Designing a nanobody against an Acinetobacter OmpA family protein

This site on an OmpA family protein from Acinetobacter posed a problem of mixed chemistry. Hydrophobic side chains from a helix and the adjoining strands lay among charged residues and exposed backbone, and a binder had to cover the greasy surface without paying too much for stripping water from the polar groups.

The target sequence was: MEKLSVQGHSDNIGSEEFNHQLSEQRAQSVANIALKHGFSKDNIQAIGYGSSKPIKSNDTEEGRSENRRVSIIIVP

The starting nanobody was: QVQLQESGGGLVQPGGSLRLSCAASGSSIRSYFVGWYRQAPGKQREPVAISFVVGRTRYAEPVKGRFTISRDNAQNKVYLQMNSLKPEDTAVYYCWLFNYNSHTESWGQGTQVTVSS

Predicted complex (target, then binder):
């Protein structure tokens, strides 16, 4: 059964532990919206990655803004 | 802020088909949950079909097998194909988009669908 993986991400400002918690809360908030609109609780997971998976440089505010994101993928 | 315009509603006989279209402007819909809601006279607005990510959708039970949601991210459009229409499908249909990064939602103005002999 395929599941939604809601993946939260942060920039690199702040401690690693803070960013992990922030990114997990961001992911959980999005997952809750999917549940509110009828997605099955058994088919969704929320994961925080902190700053470990940047898609842009954290050296500029523009890049940091793009790293503060949620990505949603389907996993087996 | 995204702006939404629905089209494709109208009067149709039972058993007929309609295709609703929702054109989004102002932002790409790639990072959005997208969907269709409807509101019949005297009833609350209810979800009809929601696409959470490409290939993952949720349909209200009364429309399963008859309605299909789809999206065209390149053209920034969302569609609802409605087949085998019934009188109980009569409602104003609203396009709904939810930006899951900014936690903002947008609604269209609605398009009337009337299924009657």
């Amino acid at each position: 059964m395929e599941k939604l993986s809601v993946q939260g991400h942060s920039d690199n400002i702040g401690s690693e532990e803070f960013n992990h918690q922030l990114s997990e809360q961001r992911a959980q908030s999005v997952a809750n919206i999917a549940l509110k609109h009828g997605f099955s609780k058994d088919n969704i997971q929320a994961i925080g990655y902190g700053s470990s998976k940047p898609i842009k440089s954290n050296d500029t505010e523009e890049g940091r803004s793009e790293n503060r994101r949620v990505s949603i993928i389907i996993v087996p | 802020q995204v702006q939404l315009q629905e089209s494709g509603g109208g009067l149709v006989q039972p058993g007929g088909s309609l295709r609703l279209s929702c054109a989004a402007s102002g932002s790409s819909i790639r990072s959005y949950f997208v969907g269709w809601y409807r509101q019949a006279p005297g009833k609350q607005r209810e979800p009809v079909a929601i696409s959470f990510v490409v290939g993952r959708t949720r349909y209200a039970e009364p429309v399963k097998g008859r309605f299909t949601i789809s999206r065209d991210n390149a053209q920034n459009k969302v569609y609802l194909q409605m087949n085998s229409l019934k009188p109980e499908d009569t409602a104003v249909y609203y396009c709904w988009l939810f930006n899951y990064n900014s936690h903002t939602e947008s609604w269209g103005q609605g398009t009337q669908v009337t299924v009657s002999s």

All structures, and every verdict on whether an edit helped, hurt or left binding unchanged, were computed rather than measured. Residues are numbered sequentially along each chain, not by an antibody scheme.

In the starting model, the binder's Phe33 in CDR1 lay between the target's helix and strands. CDR2 covered the target's Phe39 and Ile74, CDR3 reached its Val30, Ile33 and Val70, and framework Tyr37 hydrogen-bonded to its His37. Each round edited the best design so far.

Round 1 combined F52L in CDR2 with Y100S in CDR3 and was predicted to bind far worse. The binder's Phe52 had rested on target Ala34, His37 and Phe39, and its Tyr100 on target Val30, Val70 and Ile72. The variant could not be placed reliably. Removing both rings probably cost too much buried surface, and the starting design stayed.

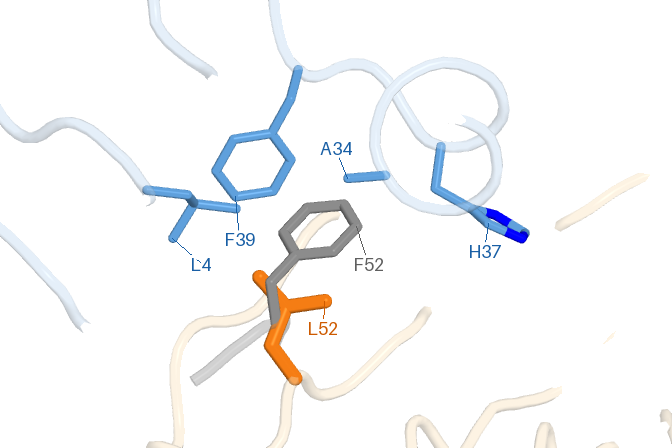
F52L is shown with target Leu4, Ala34, His37 and Phe39, with the old side chain gray, the new one orange and target residues blue. Dashes in these pictures mark polar contacts in a single prediction; the text goes by what most predictions agree on, which may be fewer bonds.

Round 2 made V53T and R56L in CDR2, and predicted binding was about the same. The binder's Val53 had packed against target Leu4, Ile72 and Ile74, whereas the more polar threonine only grazed the isoleucines. Leu56 kept the arginine's contacts with target Glu2, Phe39 and Ile74, suggesting that this position did not need a charge. Neither edit was kept.

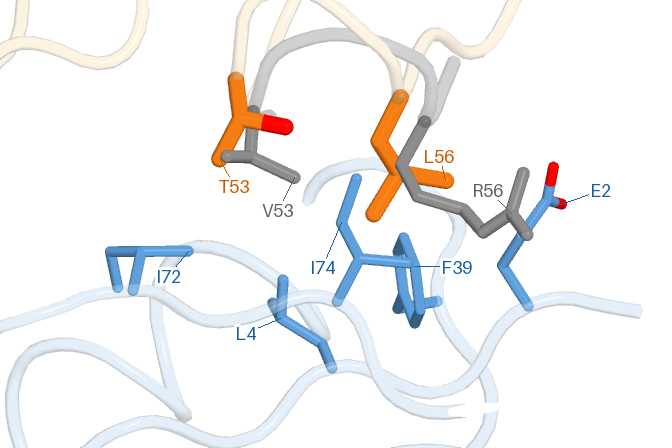
R56L and V53T are shown with target Glu2, Leu4, Phe39, Ile72 and Ile74.

Round 3, G55R and R56I in CDR2, gave a better predicted binder. Gly55 had made no lasting contact, but Arg55 formed a salt bridge with target Glu2 and lay against target Ile74. Ile56 retained the packing on target Glu2, Phe39 and Ile74. Moving the charge one position along plausibly outweighed the losses, which included the hydrogen bond from binder Arg58 to the backbone of target Gly38. Both edits were carried forward.

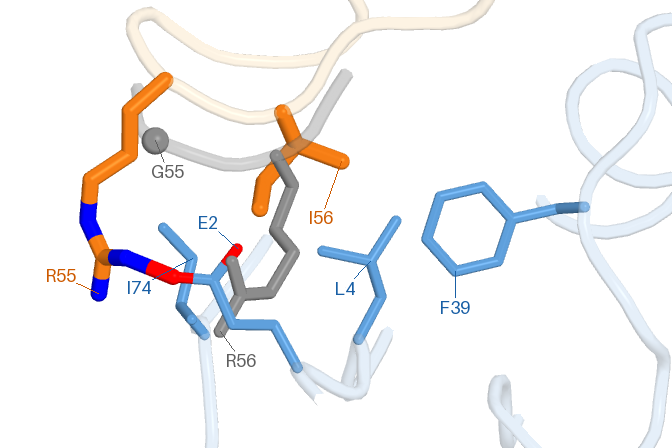
R56I and G55R are shown with target Glu2, Leu4, Phe39 and Ile74.

Round 4 paired I56P with H103G in CDR3, and the calculation strongly disfavored it. No dependable complex emerged to replace the packing of binder Ile56 or the contact of His103 with target Ser29. Proline restricts a backbone and glycine loosens it, so either could have disturbed its loop as well as removing contact surface.

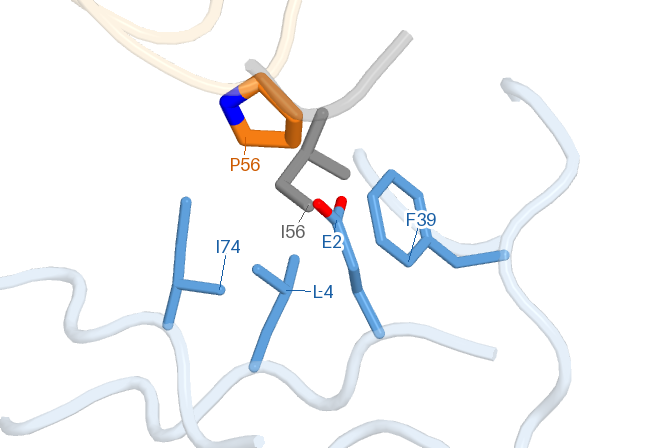
I56P is shown with target Glu2, Leu4, Phe39 and Ile74.

Round 5 introduced R58I in CDR2 with H103F and was computed to be roughly neutral. Phe103 extended beyond target Ser29 to Val30 and Ile33, while binder position 58 shifted from target Phe39 to Gly38. Contacts from binder Phe52 to target His37 and from binder Asn101 to target Arg69 disappeared, perhaps offsetting the broader packing. The edits were set aside.

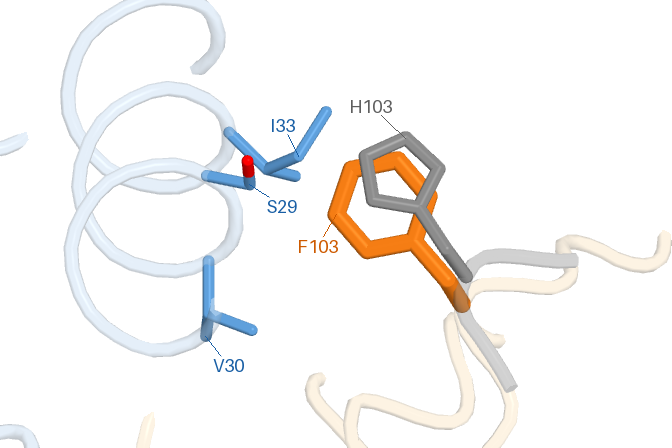
H103F is shown with target Ser29, Val30 and Ile33.

Round 6, R55K with F98M in CDR3, underperformed in silico. Lys55 still touched target Ile74 but made no salt bridge to Glu2, while Met98 met target Ile33 as the phenylalanine had. Lysine may have lacked the reach and geometry of arginine's guanidinium, although the loss of the ring at 98 could also have contributed.

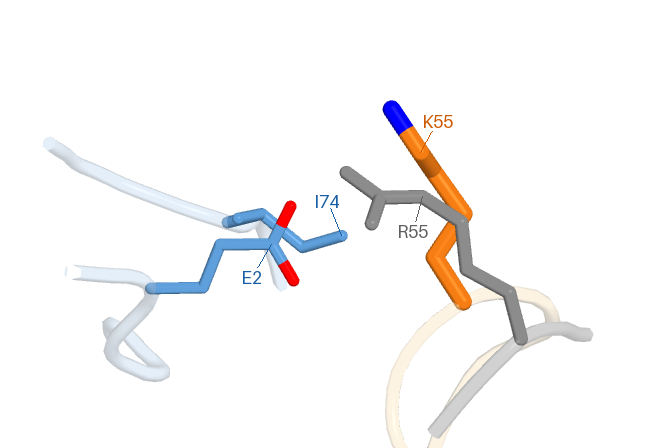
R55K is shown with target Glu2 and Ile74.

Round 7 made F98L and N101T in CDR3 and produced a much poorer predicted binder. Leu98 stayed on target Ile33. Asn101, however, had hydrogen-bonded to the backbone of target Val70 and leaned on Arg69, and the shorter, branched threonine held no stable contact. That lost bond to the strand was the likelier cause, though the edits were not tested separately.

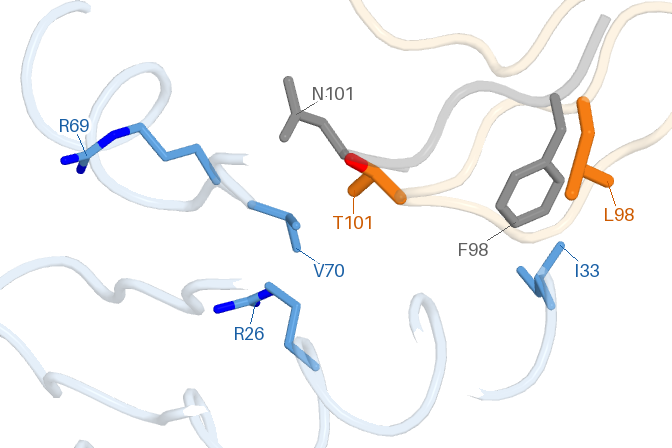
N101T and F98L are shown with target Arg26, Ile33, Arg69 and Val70.

Round 8 combined R55D with F98I and was computed to be highly unfavorable. Aspartate put a negative charge where binder Arg55 had paired with target Glu2, and isoleucine replaced the ring lying on target Ile33. Repulsion was a reasonable explanation, but there was no trustworthy bound model in which to check it.

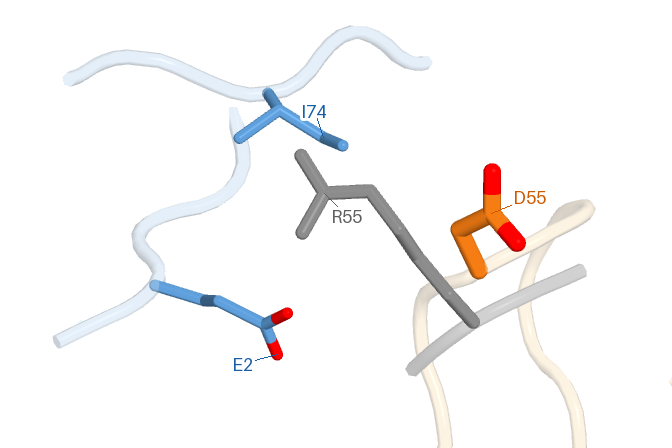
R55D is shown with target Glu2 and Ile74.

Round 9, I50T and F52Y in CDR2, left predicted binding essentially unchanged. Thr50 exchanged packing on target His37 for a hydrogen bond to its backbone. Tyr52 kept a ring on target Ala34 and Phe39, reached Leu4 and bonded to the backbone of His37 and Phe39, while binder His103 left target Ser29. The new bonds may only have repaid the lost packing and the cost of burying hydroxyls. The round 3 design remained the best so far.

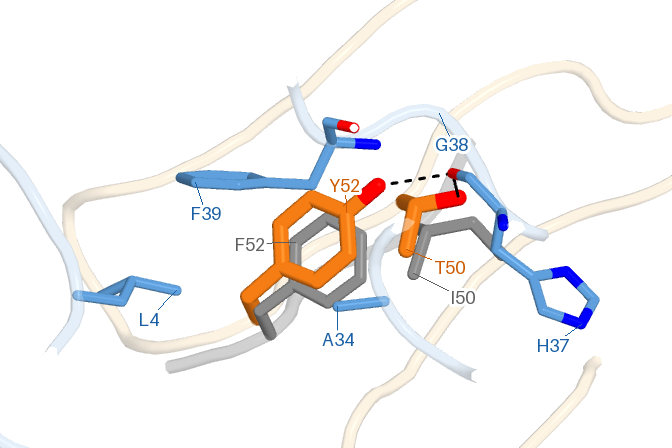
F52Y and I50T are shown with target Leu4, Ala34, His37, Gly38 and Phe39.

Round 10 brought V53T and R58I together, and the variant was predicted to bind far worse. Binder Val53 had covered target Ile72 and Ile74, and Arg58 had touched target Phe39, but the variant found no convincing placement. Each edit had appeared earlier in a neutral pair, and the contacts did not explain why this combination differed so sharply.

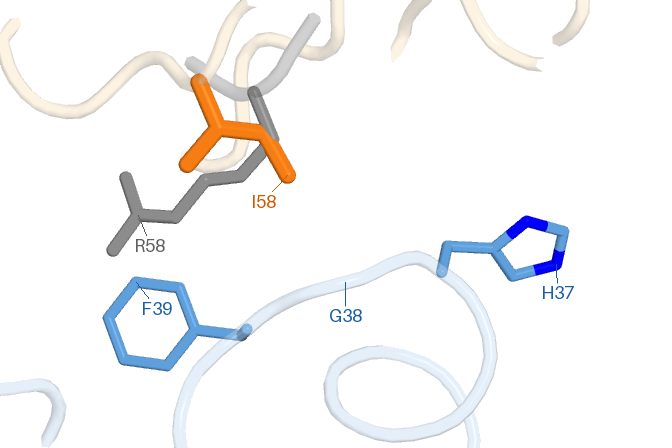
R58I is shown with target His37, Gly38 and Phe39.

Round 11, R55G with I56L, was disfavored by the calculation. Leu56 preserved the isoleucine's contacts and added target Leu4, but Gly55 lost the salt bridge to target Glu2 and only brushed Ile74. As in round 6, the decline accompanied loss of that ion pair, which strengthened the case for arginine at 55.

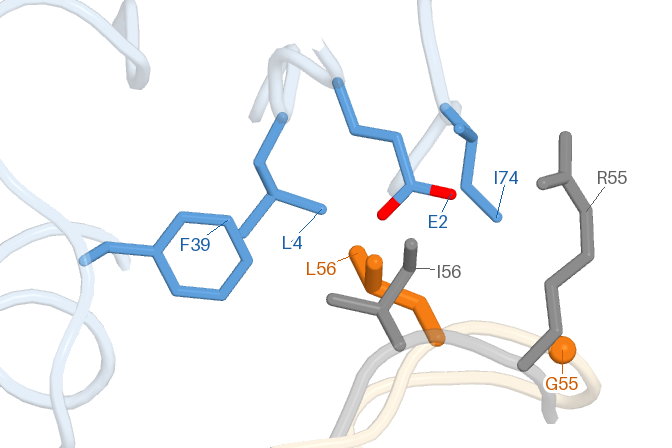
I56L and R55G are shown with target Glu2, Leu4, Phe39 and Ile74.

Round 12 made I56T and Y100R and underperformed badly in silico. The binding mode became uncertain. Threonine offered less hydrocarbon to target Phe39 and Ile74, and arginine brought a charge to where binder Tyr100 had covered target Val30, Val70 and Ile72. Either mismatch with a nonpolar surface might have been enough.

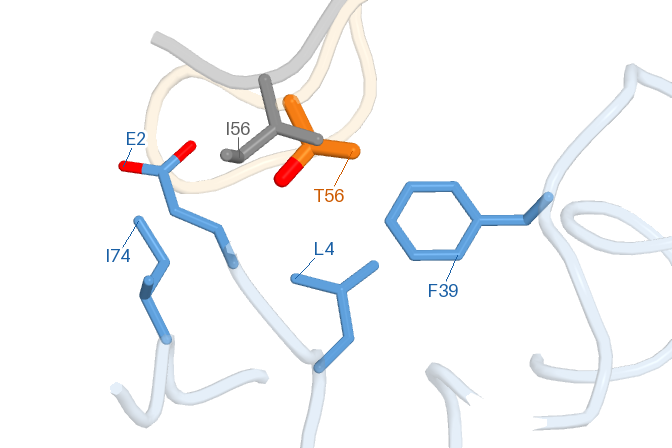
I56T, laid onto the earlier design's pose, is shown with target Glu2, Leu4, Phe39 and Ile74.

Round 13 paired Y32S in CDR1 with R58K and gave a far better predicted binder. Neither tyrosine nor serine at 32 consistently touched the target, and Lys58 lay on target Gly38 where the arginine had met Phe39. Binder Phe33 regained target Ala34, while binder Ile50 and Phe52 came off target His37. These small shifts did not account for so large a gain, and an indirect effect on CDR1 shape was only a possibility. Both edits were carried forward.

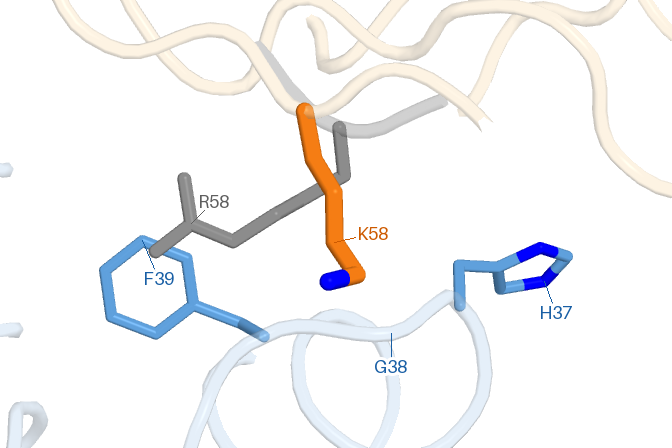
R58K is shown with target His37, Gly38 and Phe39.

Round 14 combined F52Y with K58N and was computed to be favorable. Tyr52 kept its ring on target Ala34 and Phe39 and added hydrogen bonds to the backbone of His37 and Phe39. Asn58 replaced packing on target Gly38 with a bond to its backbone. Both seemed to satisfy exposed peptide groups where the helix ended, but F52Y had been part of a neutral pair in round 9, so its partner or background probably mattered. Both edits were kept.

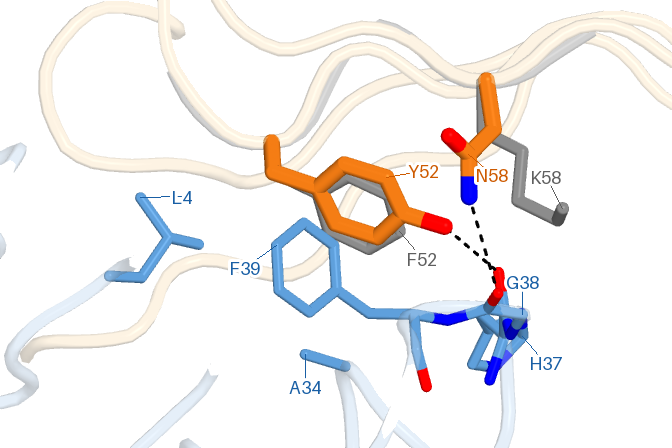
F52Y and K58N are shown with target Leu4, Ala34, His37, Gly38 and Phe39.

Round 15, F33Y with N58L, was predicted to bind much worse. Binder Phe33 had nestled among target Val30, Ile33, Ala34 and Ile72, where an added hydroxyl would probably be crowded and lack a partner. Leucine also could not make the side-chain hydrogen bond to target Gly38. With no reliable model of the variant, both explanations remained inferences.

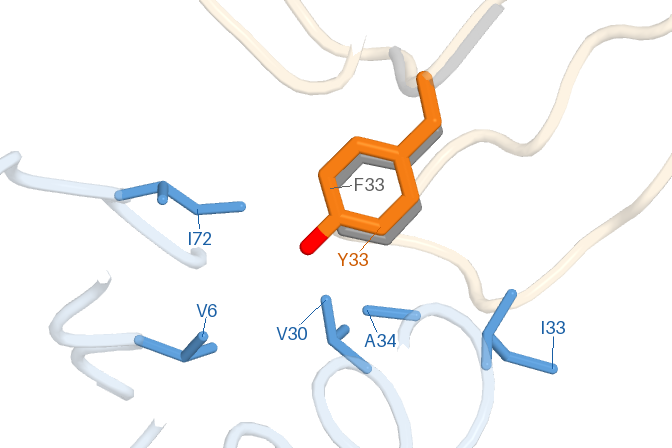
F33Y, laid onto the earlier design's pose, is shown with target Val6, Val30, Ile33, Ala34 and Ile72.

Round 16 made Y52D and Y100F, which the calculation heavily disfavored. Phe100 retained the packing on target Val30, Val70 and Ile72. Asp52 touched only target Leu4, having lost the backbone bonds and the packing on Ala34 and Phe39, and neighboring CDR2 contacts rearranged. This pointed to the small, charged aspartate as the main problem, without proving Y100F harmless.

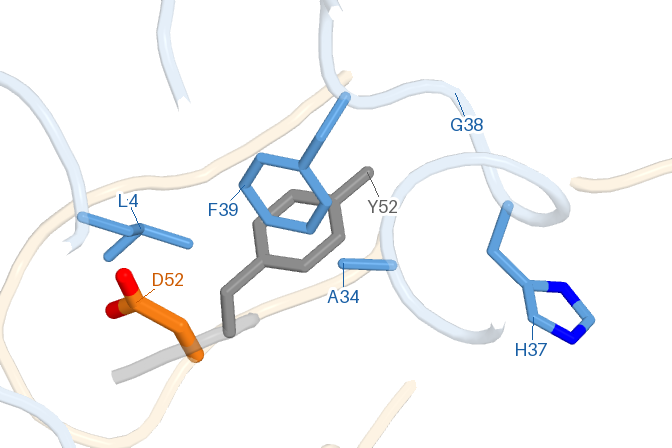
Y52D is shown with target Leu4, Ala34, His37, Gly38 and Phe39.

The best design overall came from round 14 and differed from the start by Y32S, F52Y, G55R, R56I and R58N. It was predicted to bind far better than the starting nanobody, with a confidently modelled interface.

Its sequence was: QVQLQESGGGLVQPGGSLRLSCAASGSSIRSSFVGWYRQAPGKQREPVAISYVVRITNYAEPVKGRFTISRDNAQNKVYLQMNSLKPEDTAVYYCWLFNYNSHTESWGQGTQVTVSS

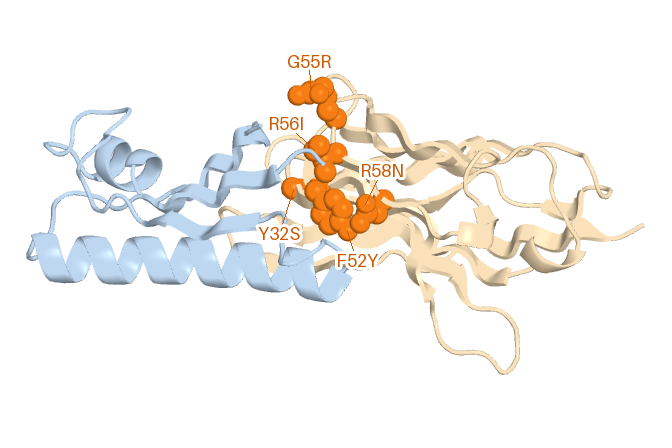
The whole final complex is shown with the target pale blue, the binder pale orange and the side chains that differ from the start as orange spheres.

The predictions favored a hydrophobic center with well-placed polar groups at its rim, although edits always came in pairs, so individual preferences were inferred. The binder's Phe33 and Tyr100 covered the patch around target Val30 and Ile72, its Trp96 and Phe98 lay on target Ile33, and its aliphatic Val53 and Ile56 flanked target Ile74. At the rim, the models favored arginine at 55 for target Glu2, tyrosine at 52 and asparagine at 58 for the target backbone from His37 to Phe39, and asparagine at 101 for the backbone of target Val70. Framework Tyr37 kept its bond to target His37. Serine at 32 accompanied the largest predicted gain despite having no steady contact.

The calculations argued against shrinking or charging the aromatic residues at binder positions 52 and 100, adding a hydroxyl at 33, placing proline or threonine at 56, and replacing Arg55 or Asn101. Extra contacts alone did not ensure better predicted binding, and edits tolerated in one pairing could be strongly disfavored in another.